# Mutations in a minibinder against a YafO family toxin

The target was a type II toxin-antitoxin system YafO family toxin from Pseudomonas.

Target sequence: MVRIDVHPVFVDQFSSEDQDEVDLRESLIASFTRWIERGTHPDFGKDVTYRDPEGSVVPESGLRHVHITPALGADEEQCRKWEKYRTSNTHLVYVRADTGPHLLLYYFEHDAHRQARADQYRWLKALGRAADQWLKENKLYPCLREEVA

Starting minibinder: MATLRLRQVAPSDATGRYRLTVRIPGMILLARLKERDSPAAARAYLLRIRDPIADRLREAQRRAGNPNIRARIKLFDVRRGDRLVEVGTLTVD

Modelled complex:
């Protein structure tokens, strides 16, 4: 029985007028919910905190990402990395509060590592500020453990 | 065993900027494929990845217990504001 909030920034990535985008959005939310409730999901992999920029709102807000299955048409190297390490360039960005609530915040469909670092982490810092705001508004504190079970 | 059906729904130019998407309902997979410079190049790529799509489609059917799930295919004309120009389905036996 886990509380999961979905941030408007996540919702806004998907056109409400394209049923395929609506279906993807709902599938991501449902699969993320299952992953949190059960601890595993066949399409979910490595789950890590963001550490950079050091000393910024990004690590301090407890911002994390989980790798999800590579896109169709991924090359053989990407598929091998997924098979062996459960890593990819497709990420869900989220926050876990220490008392159990989660915030699903953003979806990096492709090139997730490059996008997170782009423009001196400009967008990632913005996501960290949104995470921090959610925590404060709900009187929550981030779970800062590197590994979550 | 995988059947691809395509239908043009708006005029298209032989050269331009076109984006192909492949969606399998209920999966967290969407292929928003790299833009191609023609509808023909987009279709050629779709044919090259037909078997990987079919494999993922069979997995979706198994997970949902629903053999009628189809992959949905869309081709967009990027220069015309992402105007939808072609639609299709991929089905498996």
């Amino acid at each position: 029985m886990v509380r999961i909030d979905v941030h408007p920034v996540f919702v806004d990535q998907f056109s409400s007028e394209d049923q395929d985008e609506v279906d993807l959005r709902e599938s991501l939310i449902a699969s993320f919910t299952r992953w949190i409730e059960r601890g595993t999901h066949p399409d979910f992999g490595k789950d890590v905190t963001y550490r950079d920029p050091e000393g910024s709102v990004v690590p301090e807000s407890g911002l994390r990402h989980v790798h999800i299955t590579p896109a169709l048409g991924a090359d053989e190297e990407q598929c091998r990395k997924w098979e062996k390490y459960r890593t990819s360039n497709t990420h869900l960005v989220y926050v876990r509060a220490d008392t159990g609530p989660h915030l699903l915040l953003y979806y990096f469909e492709h090139d997730a590592h490059r996008q997170a670092r782009a423009d001196q982490y400009r967008w990632l810092k913005a996501l960290g500020r949104a995470a921090d705001q959610w925590l404060k508004e709900n009187k929550l504190y981030p779970c800062l453990r590197e590994e979550v079970a | 065993m995988a059947t691809l059906r395509l239908r043009q729904v708006a005029p298209s130019d032989a050269t331009g900027r076109y984006r192909l998407t492949v969606r399998i309902p209920g999966m967290i997979l969407l292929a928003r494929l790299k833009e191609r410079d023609s509808p023909a190049a987009a279709r050629a790529y779709l044919l090259r990845i037909r078997d990987p799509i079919a494999d993922r489609l069979r997995e979706a059917q198994r997970r949902a217990g629903n053999p009628n799930i189809r992959a949905r295919i869309k081709l967009f004309d990027v220069r015309r504001g992402d105007r939808l120009v072609e639609v299709g389905t991929l089905t498996v036996d």

All structures and binding effects here are model predictions, and experiments might show otherwise.

Trial 1. The starting design, the first reference, was mutated from P to A at position 25 and Y to L at position 45. Loop residue P25 had no stable target contact, and Y45, in helix 1, grazed target G73. The pair was predicted to impair binding greatly. Neither new residue engaged the target, and binder R23 lost its hydrogen bonds to target S27 and the D23 backbone. The effect may have been indirect, through the binder's shape.

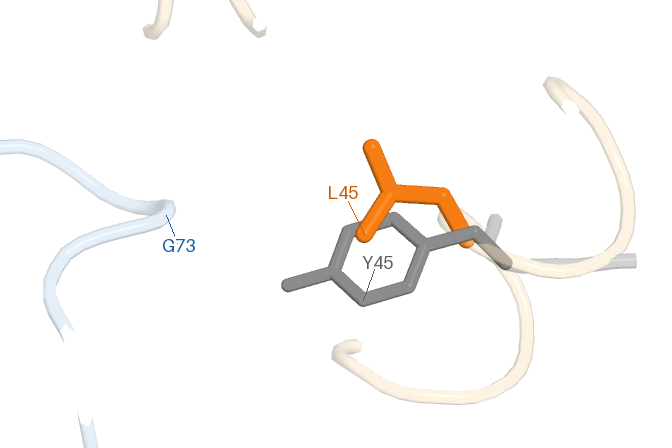
Y to L at position 45 near target G73, with the old side chain gray, the new one orange and target residues blue. Here and below, any dashes link polar atoms that lie close in one sampled model; the description keeps to bonds found in a majority of the models.

Trial 2. Helix 1 received Y to I at position 45 and R to W at position 56, where the arginine had rested against target L72. The variant came out far behind in the prediction. It could not be placed reliably on the target. A rigid indole may fit poorly where a flexible arginine lay, but the loss of Y45 could equally have been responsible.

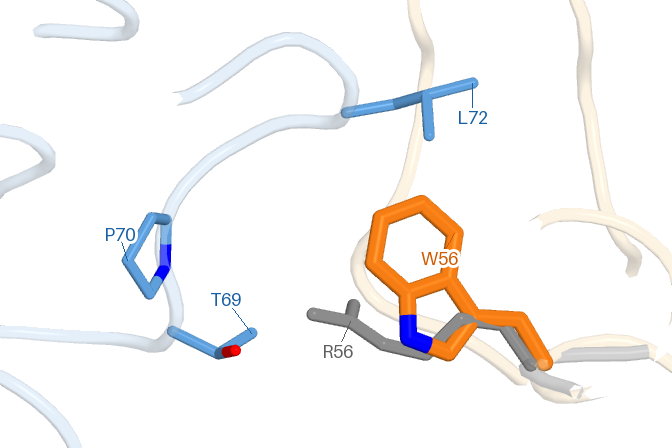
R to W at position 56, with target T69, P70 and L72.

Trial 3. The mutations were R to I at position 23, A to V at position 31 and R to Y at position 72. R23, in strand 2, lay against target D20, D23 and L24 and hydrogen-bonded to S27 and the D23 backbone. Loop residue A31 touched target L72, and R72, in strand 4, formed a salt bridge with target D20. A much weaker binder was expected, and its placement was uncertain. Removing positive charges that faced an acidic helix was a plausible cause.

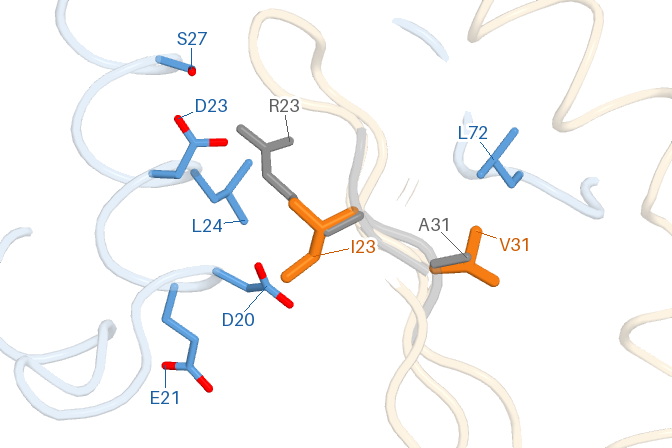
R to I at position 23 and A to V at position 31, laid onto the reference pose, with target D20, D23, L24, S27 and L72.

Trial 4. This trial combined L to R at position 30, L to P at position 33 and K to R at position 74. In the binder's loop, L30 contacted target L24 and L33 brushed L72, while K74, in strand 4, paired with target D18 and D20. The combination was predicted to improve binding and became the reference. R30 still lay against target L24 and added salt bridges to E21 and E109, as binder R32 gave up E21. R74 kept the lysine's salt bridges and also packed against D20, whereas P33 made no lasting contact. Binder R23 lost its hydrogen bond to the target D23 backbone. Arginine probably suited position 30 because its aliphatic stem could cover leucine while its tip reached the acids, although no mutation was tested alone.

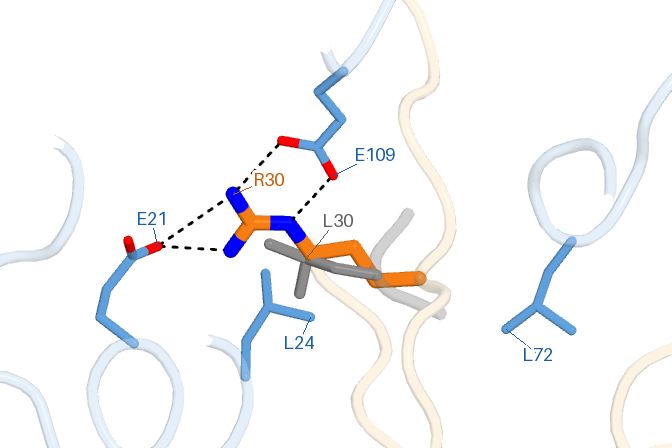
L to R at position 30, with target E21, L24, L72 and E109.

Trial 5. The binder took R to H at position 23, R to G at position 30 and Y to F at position 45. R23 bridged to target D23, R30 bridged to E21 and E109, and Y45 lightly touched L72 and G73. Predicted binding was severely impaired, with no dependable bound structure. Neither glycine nor a short, mostly neutral histidine would be likely to replace those salt bridges.

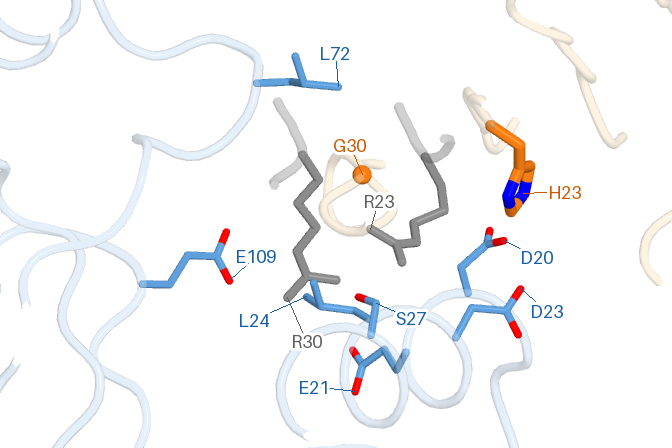
R to G at position 30 and R to H at position 23, with target E21, D23, L24, S27 and E109.

Trial 6. I to T at position 24 was paired with R to L at position 56. Loop residue I24 skimmed target D23 and L72, and R56 leaned on L72. The variant fell far behind the reference in the prediction. Its binding mode was unresolved, so contacts could not explain the result, but offering a hydrophobic partner to target L72 was not enough in this pairing.

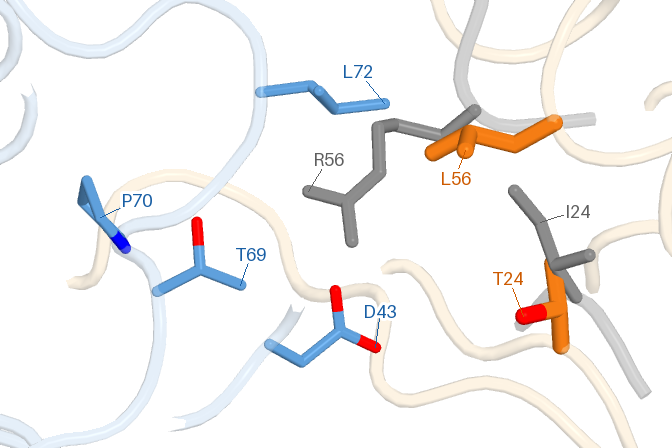
R to L at position 56 and I to T at position 24, with target D43, T69, P70 and L72.

Trial 7. The mutations were V to Y at position 22, I to H at position 24 and I to A at position 28. V22, in strand 2, contacted target L72, and I24 was peripheral. Loop residue I28 sat among target S27, L28, D43, F44 and I68. The variant was expected to be a far weaker binder and had no well-defined position on the target. Alanine may have covered too little of that partly hydrophobic patch, or the bulkier Y22 and H24 may have crowded their surroundings.

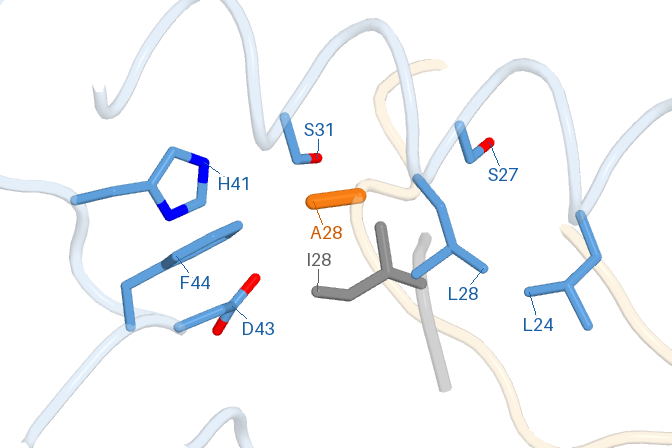
I to A at position 28, with target S27, L28, D43 and F44.

Trial 8. G to K at position 26 accompanied R to H at position 63. The backbone of G26, in the loop, hydrogen-bonded to target D23. R63, in helix 1, touched target P42 and formed a salt bridge with D43. Together they were predicted to impair binding substantially. No trustworthy complex emerged. The loop may need glycine's backbone freedom, and histidine would be a poor ionic partner for D43.

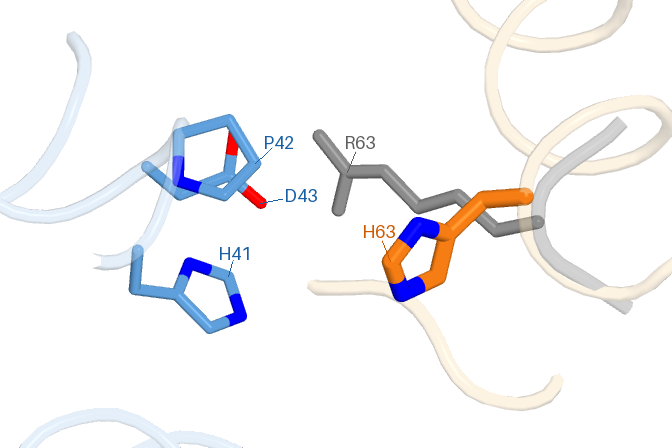
R to H at position 63, laid onto the reference pose, with target H41, P42 and D43.

Trial 9. This variant carried M to L at position 27, P to L at position 33 and K to P at position 34. Loop residue M27 made glancing contact with target L24, S27 and D43, while P33 and K34 had no persistent contact. It came out behind in the prediction. L27 still brushed target L24 and S27 but not D43, and the other new residues stayed clear. Such small contact changes explained little, though proline at position 34 may have disturbed strand 3.

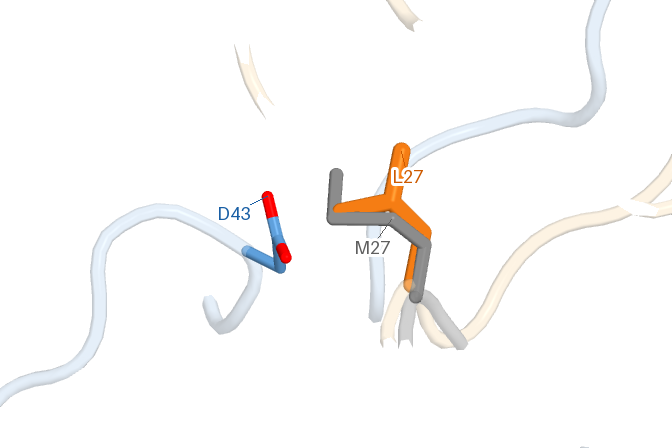
M to L at position 27, with target D43.

Trial 10. The mutations were Y to H at position 45, at the edge of the interface, and R to W at position 74, where arginine paired with target D18 and D20. Binding was expected to be much weaker, and the binder's location was uncertain. Tryptophan could not supply the positive charge those aspartates probably favor, although Y45 was also lost.

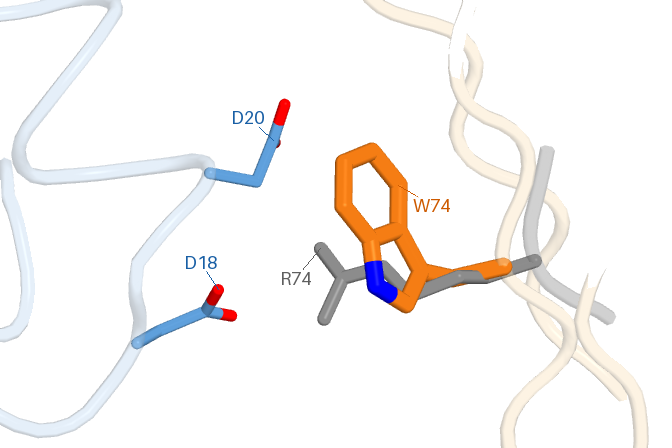
R to W at position 74, with target D18 and D20.

Trial 11. R to H at position 30 was combined with R to K at position 63. These arginines bridged to target E21 and E109, and to D43, respectively. The prediction put the variant far behind, without a reliable docked arrangement. Because lysine retained the charge at position 63, the histidine was the likelier cause, but the two were not separated.

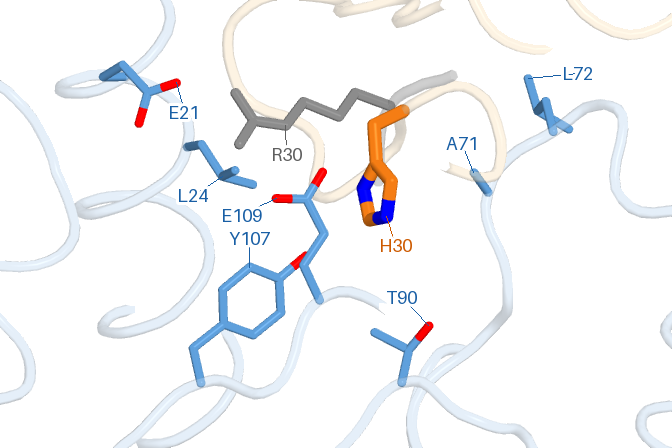
R to H at position 30, with target E21, L24, L72 and E109.

Trial 12. The loop received L to N at position 29 and R to G at position 30. L29 lay against target T69 and L72, and R30 engaged E21, L24 and E109. A large impairment of binding was predicted. N29 hydrogen-bonded to the backbone of target T69 and P70 and contacted A71, while G30 only grazed A71 and L72. The new hydrogen bonds apparently could not offset the lost salt bridges and nonpolar contact.

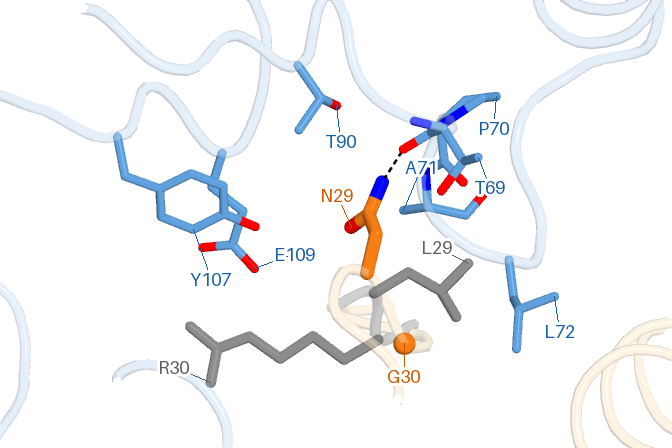
L to N at position 29 and R to G at position 30, with target T69, P70, A71, L72 and E109.

Trial 13. The mutations were P to K at position 25, Y to S at position 45 and R to F at position 72. P25 and Y45 touched the target only lightly, whereas R72 paired with target D20. The result was expected to be a far weaker binder, with no convincing placement. Phenylalanine, like tyrosine earlier, removed the charge facing D20. Y45 may also have supported the fold, since every variant lacking it fared poorly in the predictions.

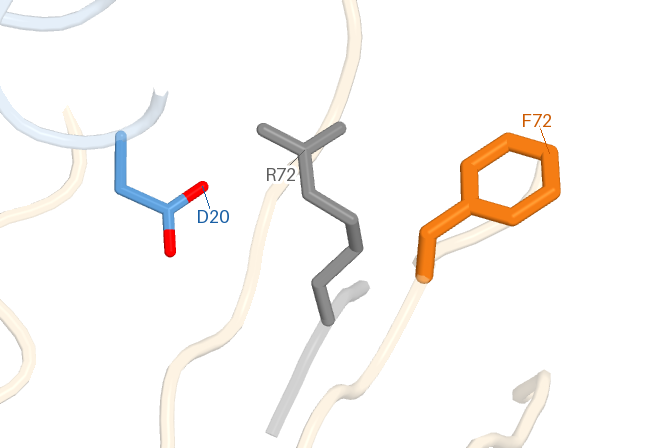
R to F at position 72, with target D20.

Trial 14. I to P at position 28 was joined by L to Y at position 29. I28 occupied the patch around target L28 and F44, and L29 contacted target T69 and L72. The pair came out ahead in the prediction and became the reference. P28 lay against target L28, S31 and D43, and Y29 reached D43 while retaining T69 and L72. Binder R23 regained its hydrogen bond to the target D23 backbone, I24 settled against L72, and R32 bridged to D111. Proline may have stiffened the loop while keeping more nonpolar bulk than alanine, and tyrosine's ring may have spanned more surface.

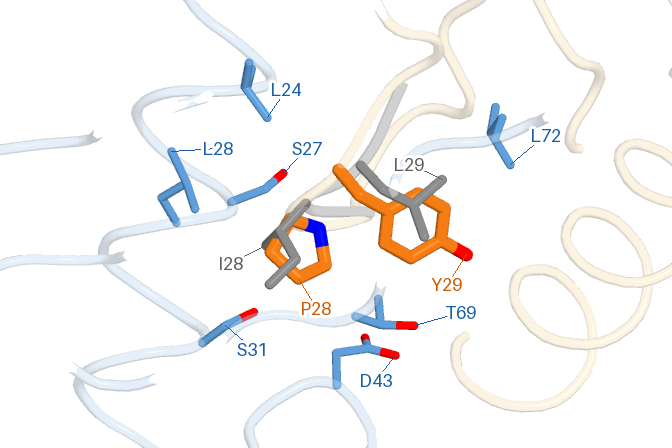
I to P at position 28 and L to Y at position 29, with target L28, S31, D43, T69 and L72.

Trial 15. The binder took R to N at position 23 and R to Q at position 32. R23 engaged target D20, D23, L24 and S27, while loop residue R32 hydrogen-bonded to target H110 and paired with D111. The mutations were predicted to impair binding. N23 retained only contact with target D20, and Q32 formed a backbone hydrogen bond with L72. Binder G26 switched its hydrogen bond from target D23 to S27, and R72 picked up D23. This rearrangement apparently did not make up for the missing charges.

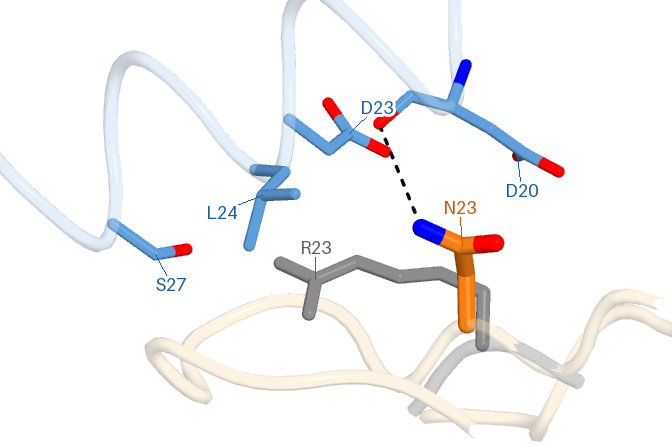
R to N at position 23, with target D20, D23, L24 and S27.

Trial 16. The mutations were A to V at position 31 and I to V at position 69, both in loops. A31 grazed target A71, L72 and E109, and I69 had no regular contact. The variant was expected to be a stronger binder and became the reference. V31 packed against target L72, while V69 remained uninvolved. Binder P28 gained target F44, and R32 formed a backbone hydrogen bond with L72. Binder I24 and Y29 released L72, and R23 lost its bond to the D23 backbone. Valine may have fitted L72 more snugly than alanine, which would suggest that the arginine losses accounted for trial 3.

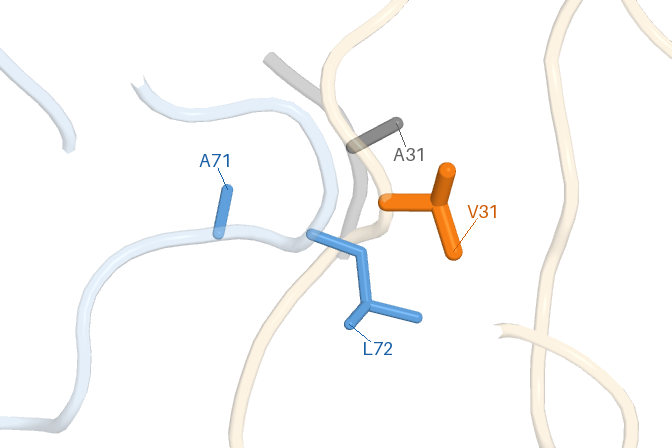
A to V at position 31, with target A71 and L72.

The best design carried the mutations from trials 4, 14 and 16. It came out far ahead of the start in the prediction, with a confidently modelled interface.

Final minibinder: MATLRLRQVAPSDATGRYRLTVRIPGMPYRVRPKERDSPAAARAYLLRIRDPIADRLREAQRRAGNPNVRARIRLFDVRRGDRLVEVGTLTVD

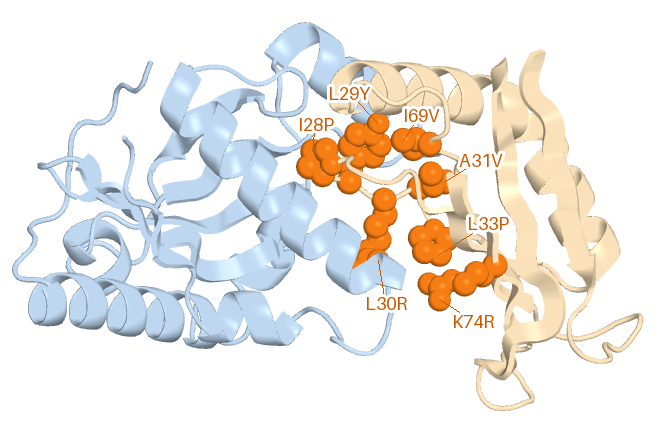
The final complex, with the target pale blue, the binder pale orange and side chains that differ from the start as orange spheres.

Overall, the predictions favored long, positively charged side chains facing the target's acids: binder R23 at D23, R30 at E21 and E109, R63 at D43, and R72 and R74 at D20, with R74 also reaching D18. They also favored nonpolar contact from binder P28 at target L28 and F44, Y29 at T69, and V31, I53 and R56 at L72, along with G26 for its backbone hydrogen bond to D23. They argued against replacing these arginines with neutral or aromatic residues, placing alanine at position 28, or changing Y45 despite its slight contact. Because mutations were always combined, each preference remained an inference.